# Designing a minibinder for a Campylobacterales hydrolase

The target is a hydrolase from Campylobacterales.

Target sequence: MKRTLFLLICASFLFISCASTQKKQISAPKKLYTKLKYQNTNISTALLHYFNTHRDISYKLGGNTNKVQDCSSFVQKAFKQSLNISLPRTTYYQAKRGFFINKKDLQTGDLVFFKPSKKYRHVGIYLKNKKFMHISSSKGVIISSLNNVFWAKYYWKSKRVIPINTK

Starting binder: EDDKANRKAFLEALMGLADKHPDDPKVMHLLMAYGEALEKGEVPIEEVRRDIEEKFTPEQRKEFEELYEEKLKK

Predicted complex (target, then binder):
Amino acid sequence: MKRTLFLLICASFLFISCASTQKKQISAPKKLYTKLKYQNTNISTALLHYFNTHRDISYKLGGNTNKVQDCSSFVQKAFKQSLNISLPRTTYYQAKRGFFINKKDLQTGDLVFFKPSKKYRHVGIYLKNKKFMHISSSKGVIISSLNNVFWAKYYWKSKRVIPINTK
Amino acid sequence: EDDKANRKAFLEALMGLADKHPDDPKVMHLLMAYGEALEKGEVPIEEVRRDIEEKFTPEQRKEFEELYEEKLKK
């Protein structure tokens, strides 16, 4: 009934949507519609699957193993394992990758950056509805809200590093 | 359970202290550890206060309490 159930429910919903699009007896080949729909669904499904299967990773500053990670290592490994996209190791260089995205235009897979001070940076992966996944020093792998008072105060910028919907 | 207004005031005081001491890792580390949990009510205020008393200087603790009292005046 837990997070695994949510993942299965989301997958079932996606199959229902795919079934709806199969009524294209008119012209377009079924494969093309399925490819386009699954491309967007694959990003969200892959990231949510990664979140739900990696909840037991421990936080450590500088951590870079499958079981011990920091914020930028979590993002780097999530993108590599879920989307086969290579990102730099550090938050500093991740914040330089891709395109600037206004907060109001965030899409699933955009990187959200926080800068509480000159020496402290944090990064997460935007999901939807003002929510992002990341690894927290106190809670491990979690989903947090951009509307949370703390995250809203220290929000810095966002970057789009997935070119699927633009090119 | 601490009420929502007290949790918000406490968090805002801690954020205010961090703004006054942006290079002090103690304040920022505590804020990163407890910030969201305070807002959500997932950690008691007294647990965080105990950490403040253990890790902050007397001047920072006094400054925090003044900020907290200011935020409570609603």

Every structure and binding effect described here is predicted by computation, not measured.

## Step 1: Met32→Gln and Glu36→Gln

Problem: What happens when two side chains on the binder's second helix become amides?

Solution: The pair is predicted to be deleterious. In the parent, the best design so far, Met32 packs against target His122, Phe150 and Trp151, while Glu36 hydrogen-bonds to target Ser144 and Trp151. The variant cannot be placed reliably, perhaps because glutamine suits that aromatic patch poorly.

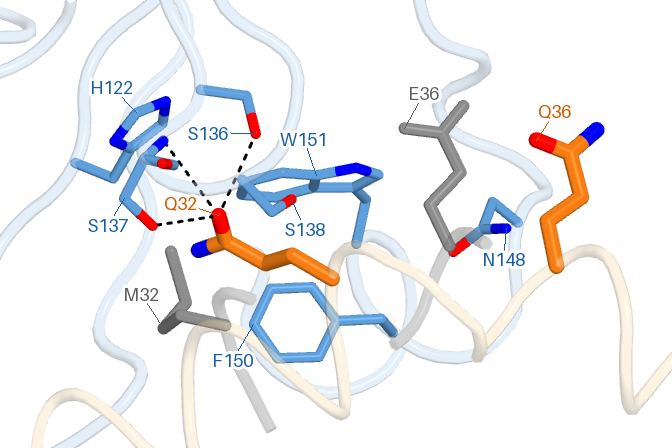
Met32→Gln and Glu36→Gln near target His122, Phe150 and Trp151, with old side chains gray, new ones orange and target residues blue. Only one of the repeated predictions is pictured each time, with dashes for its possible hydrogen bonds; the description keeps to bonds found in a majority of the models.

## Step 2: Glu36→Arg and Glu42→Lys

Problem: How does the binder respond to reversing two negative charges?

Solution: It comes out behind in the prediction, with its placement uncertain. Arginine cannot accept hydrogen bonds as Glu36 does, and lysine may repel target Lys139, the salt-bridge partner of loop residue Glu42.

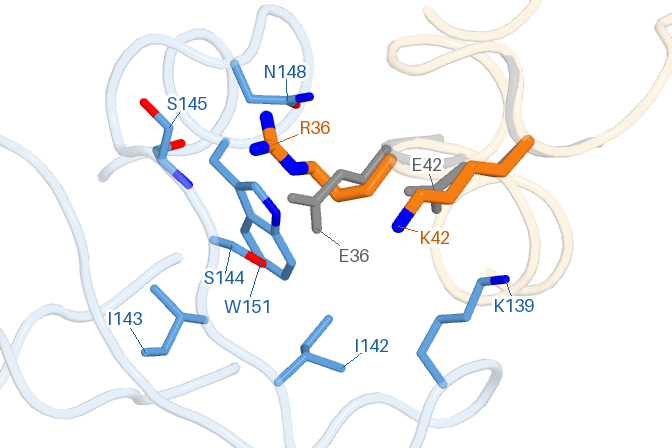
Glu36→Arg and Glu42→Lys, laid onto the parent's pose, with target Lys139, Ser144 and Trp151.

## Step 3: Glu39→Ala and Lys40→Leu

Problem: What follows from making two charged positions on the second helix nonpolar?

Solution: The changes are computed to be strongly favorable, and this becomes the parent. Glu39 hydrogen-bonds to target Asn148 and the Val149 backbone, whereas Ala39 only grazes them. Position 40 makes little contact either way. Binder Pro22 gains a backbone hydrogen bond to target Ser117, but the contacts do not readily explain so large a gain.

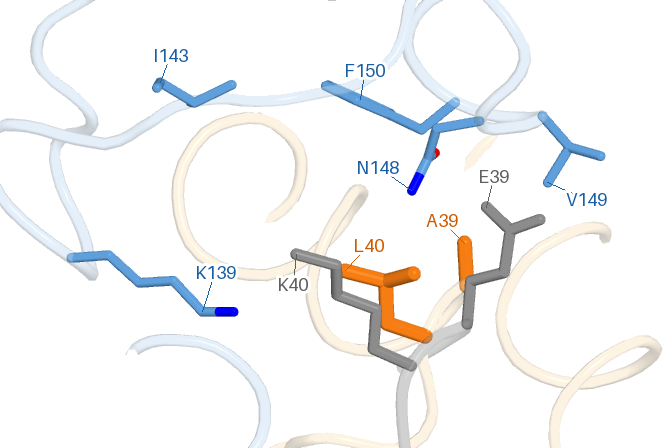
Glu39→Ala and Lys40→Leu beside target Ile143, Asn148 and Val149.

## Step 4: Asp23→Ser and Met28→Gln

Problem: How do serine in the loop and glutamine early in the second helix fare?

Solution: They come out far behind in the prediction. Ser23 loses the aspartate's contact with target Lys119. Met28 rests on target Pro116 and Tyr120, but Gln28 merely brushes Pro116 and Ser117. The binder shifts and loses its Pro22 hydrogen bond, suggesting that this target loop prefers a nonpolar partner at 28.

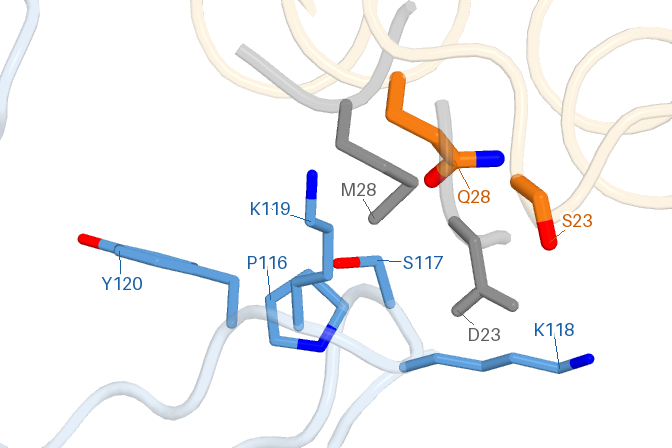
Asp23→Ser and Met28→Gln by target Pro116, Lys119 and Tyr120.

## Step 5: Met15→Phe and Ala33→Arg

Problem: What does a larger side chain on each of the first two helices do?

Solution: The combination is predicted to be beneficial and is carried forward. On the first helix, Phe15 keeps methionine's contacts with target Lys153 and Tyr154 and adds Phe150. Arg33 retains alanine's backbone hydrogen bond to target Ser138. Aromatic packing plausibly helps, although neither change is tested alone and some contacts elsewhere are lost.

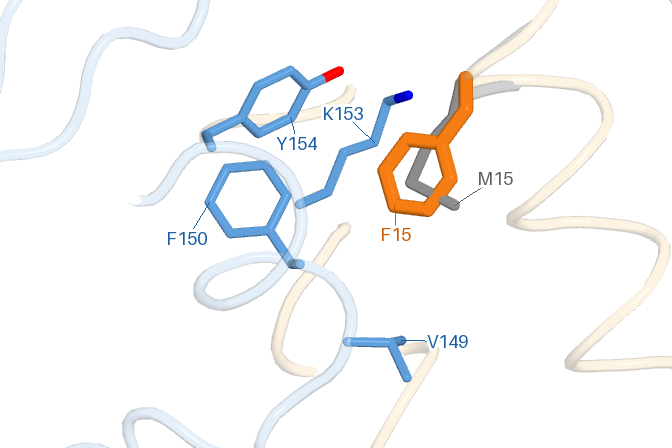
Met15→Phe with target Phe150, Lys153 and Tyr154, the old binder laid onto the new pose.

## Step 6: Phe15→Asp and Met32→Gly

Problem: What if one hydrophobic residue becomes acidic and another loses its side chain?

Solution: The result is computed to be highly unfavorable. Both original residues pack on target Phe150. Without them the binder docks differently, with Asp15 against target Tyr93, probably because too little nonpolar surface remains to hold the original site.

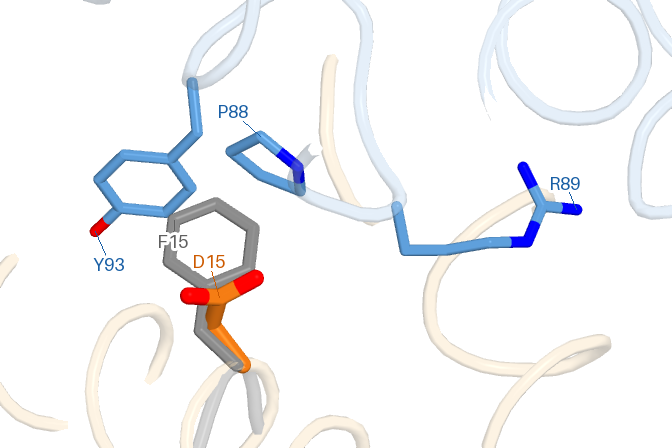
Phe15→Asp near target Arg89 and Tyr93, the old binder laid onto the new pose.

## Step 7: His29→Gly and Glu36→Tyr

Problem: How does removing one ring and adding another affect the second helix?

Solution: The variant falls far behind in the prediction and has no dependable pose. Glycine removes the His29 ring that packs against and hydrogen-bonds to target Tyr120. Tyrosine may be too bulky for Glu36's place between target Ser144 and Trp151.

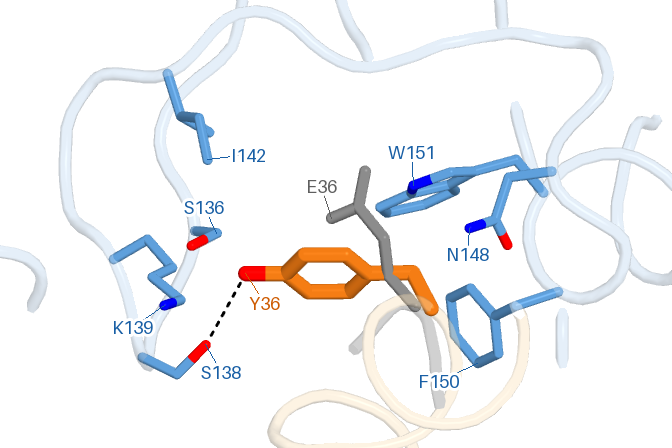
Glu36→Tyr among target Ser138, Asn148 and Trp151.

## Step 8: Pro25→Glu and Glu36→Tyr

Problem: What happens when the same tyrosine accompanies a change at 25?

Solution: This pairing is predicted to be strongly deleterious, and docking is again uncertain. Pro25 has no stable contact with the target, so suspicion falls on Tyr36, though the proline could matter for the binder's shape.

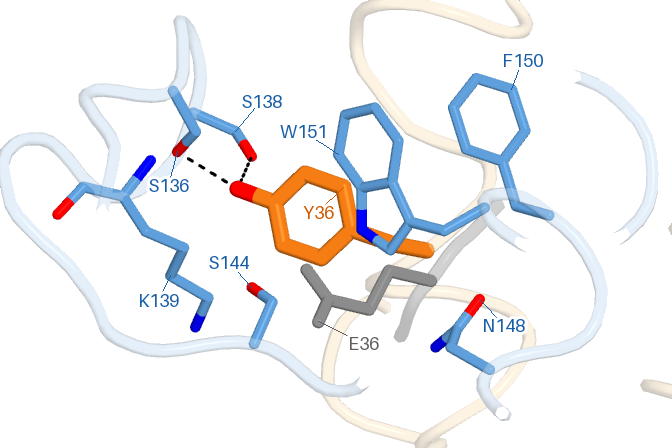
Glu36→Tyr near target Ser144, Phe150 and Trp151.

## Step 9: Phe15→Tyr and Glu42→Arg

Problem: What is the effect of a hydroxyl at 15 and a positive charge at 42?

Solution: Together they are computed to be very unfavorable, leaving no trustworthy complex. Arg42 cannot replace the salt bridge to target Lys139, and the hydroxyl may fit poorly near target Phe150 and Tyr154. Either could be responsible.

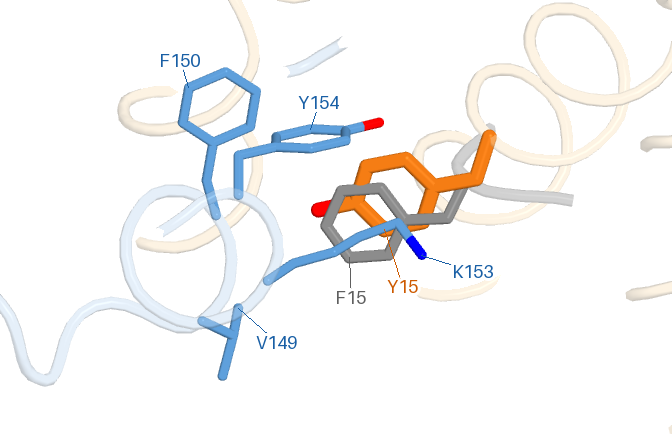
Phe15→Tyr beside target Phe150, Lys153 and Tyr154.

## Step 10: Gly35→Glu and Ala37→Val

Problem: What comes of enlarging the small residues flanking Glu36?

Solution: The design comes out far behind in the prediction, with no clear binding position. Gly35 lightly touches target Asn148 and Phe150, and Ala37 skims target Lys139. Glycine may let the helix approach more closely than glutamate allows.

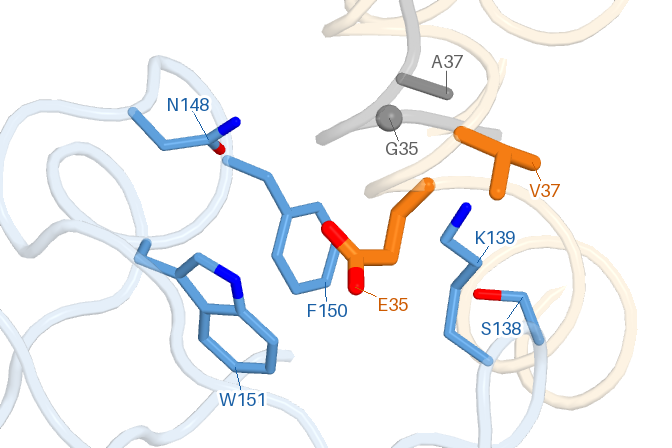
Gly35→Glu and Ala37→Val near target Lys139, Asn148 and Phe150.

## Step 11: Phe15→Ile and Asp23→Glu

Problem: How do a branched hydrophobe and a longer acid compare with the parent's residues?

Solution: They are predicted to be strongly deleterious. Ile15 still packs on target Lys153 but loses Phe150 and Tyr154, while Glu23 gains only a faint touch on target Lys119. Hydrophobicity alone seems insufficient at 15, where reach and shape probably count.

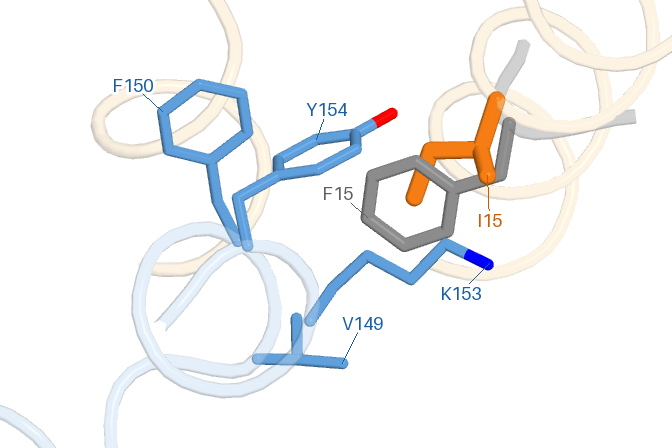
Phe15→Ile with target Phe150, Lys153 and Tyr154.

## Step 12: Arg33→Ser and Glu36→Gln

Problem: What happens when both charged residues become neutral but stay polar?

Solution: The pair is computed to be highly unfavorable. Both positions keep their contacts, including the hydrogen bonds from 36 to target Ser144 and Trp151. The binder shifts, trading contacts elsewhere and losing the salt bridge from its Asp19 to target Lys153. Glutamine may form weaker hydrogen bonds than glutamate, but the cause is unclear.

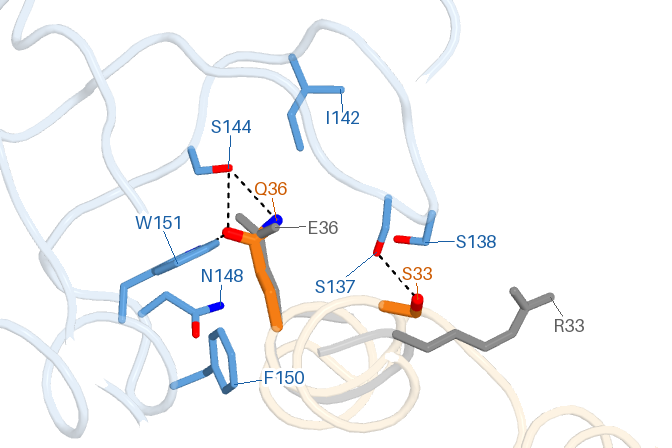
Arg33→Ser and Glu36→Gln with target Ser138, Ser144 and Trp151.

## Step 13: Asp19→Glu and Gly35→Asp

Problem: What does lengthening one acid and introducing another achieve?

Solution: The variant lands far behind in the prediction, its pose unresolved. Glu19 keeps the charge that pairs with target Lys153, so the likelier difficulty is Asp35 crowding target Phe150.

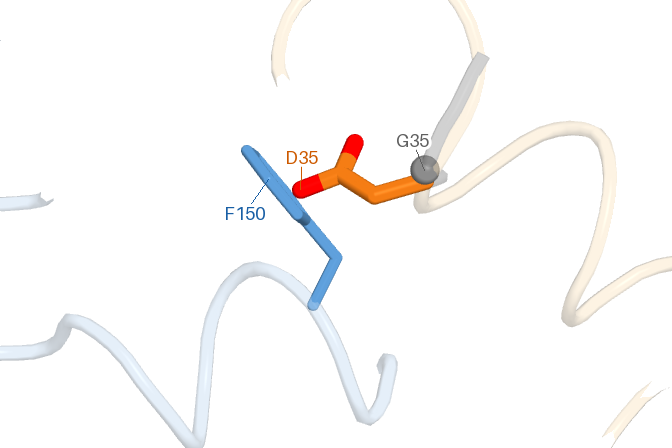
Gly35→Asp near target Phe150, with the variant laid onto the parent's pose.

## Step 14: Ala39→Pro and Leu40→Tyr

Problem: How do proline and tyrosine fare near the end of the second helix?

Solution: They are predicted to be deleterious. Tyr40 gains packing and a hydrogen bond with target Asn148, and Pro39 touches as lightly as alanine. However, binder Met28 loses target Tyr154 and binder Met32 loses target Pro116. Proline may distort the helix enough to outweigh the local gain.

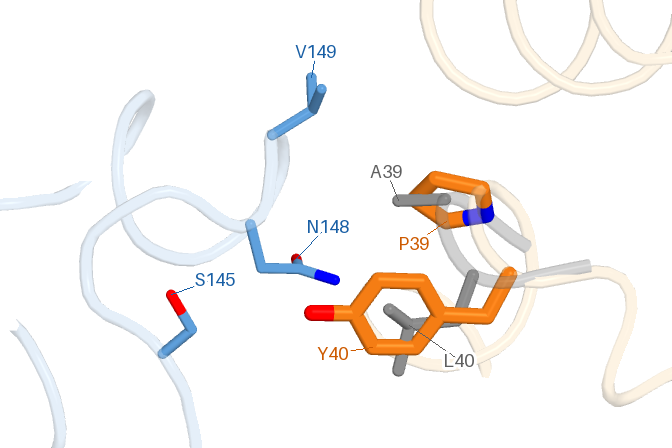
Ala39→Pro and Leu40→Tyr beside target Asn148 and Val149.

## Step 15: Gly35→Met and Glu36→Ser

Problem: What if position 35 grows while 36 shrinks?

Solution: The exchange is computed to be strongly unfavorable and yields no convincing pose. Serine is probably too short to reach target Ser144 and Trp151. Methionine, though uncharged, may crowd the space that Gly35 leaves beside target Phe150.

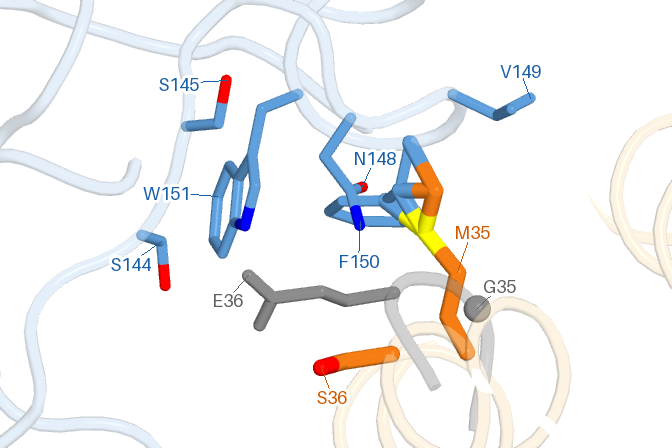
Gly35→Met and Glu36→Ser among target Ser144, Phe150 and Trp151.

## Step 16: Arg33→His and Ala37→Pro

Problem: What do histidine and proline do one helical turn apart?

Solution: This design comes out ahead in the prediction and becomes the parent. His33 keeps the backbone hydrogen bond to target Ser138, packs against that residue and adds a hydrogen bond to target Ser137. Pro37 just grazes Ser138. The binder regains contacts with target Ser117 and Lys119 but loses its Asp19 salt bridge. The compact polar ring may suit the serine loop, though proline could also contribute.

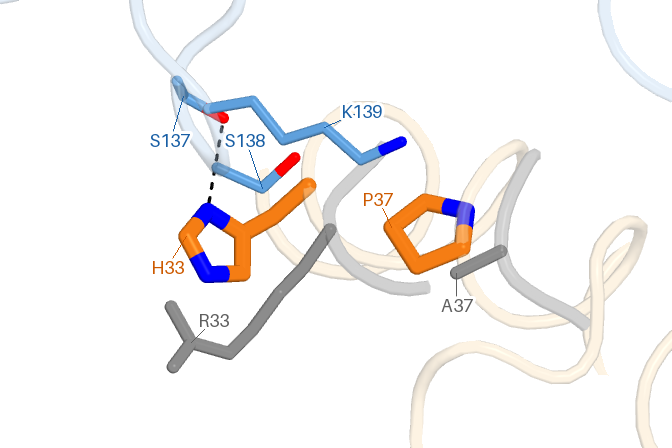
Arg33→His and Ala37→Pro by target Ser137, Ser138 and Lys139.

## Step 17: Phe15→Gln and His33→Asp

Problem: What follows when two rings give way to an amide and an acid?

Solution: The changes are predicted to be highly deleterious, and the binder's placement becomes doubtful. Glutamine probably cannot match Phe15's packing on target Phe150 and Tyr154, and aspartate may not reproduce His33's fit at target Ser137 and Ser138.

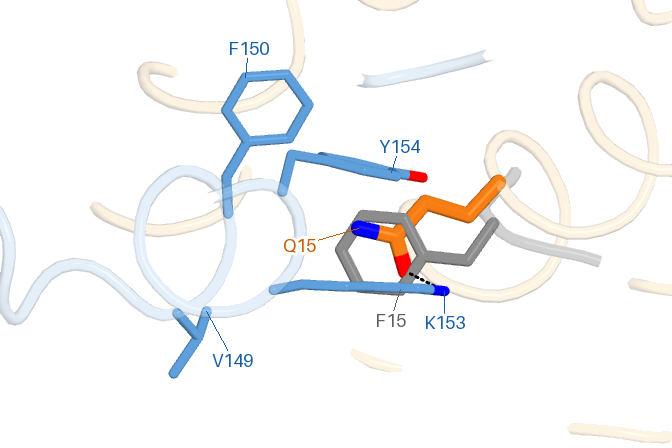
Phe15→Gln near target Phe150, Lys153 and Tyr154.

## The resulting design

The best design comes from step 16 and carries Met15→Phe, Ala33→His, Ala37→Pro, Glu39→Ala and Lys40→Leu. It comes out far ahead of the start in the prediction, with a confidently modelled interface.

Final binder: EDDKANRKAFLEALFGLADKHPDDPKVMHLLMHYGEPLALGEVPIEEVRRDIEEKFTPEQRKEFEELYEEKLKK

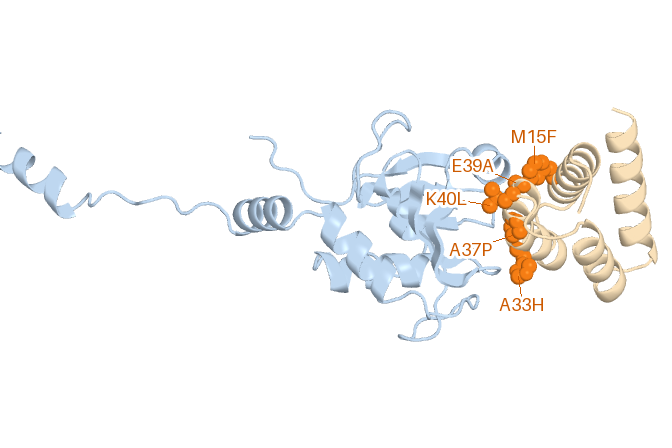
The final complex, with the target pale blue, the binder pale orange and side chains that differ from the start as orange spheres.

## What the target wants

The predictions favor nonpolar packing on the target's aromatic patch: binder Phe15 and Leu31 against Phe150 and Tyr154, and Met32 against Pro116, His122, Phe150 and Trp151. Binder Met28 extends this surface to target Tyr120.

Around that core, they favor Glu36 hydrogen-bonding to target Ser144 and Trp151, His33 at target Ser137 and Ser138, and Glu42 opposite target Lys139. Glycine at 35, proline at 37, alanine at 39 and leucine at 40 do well with little direct contact.

They disfavor replacing Phe15 or Glu36, putting glutamine at 28 or 32, adding a side chain at 35 and making 42 positive. Because every step pairs two changes, these preferences for single positions remain inferences.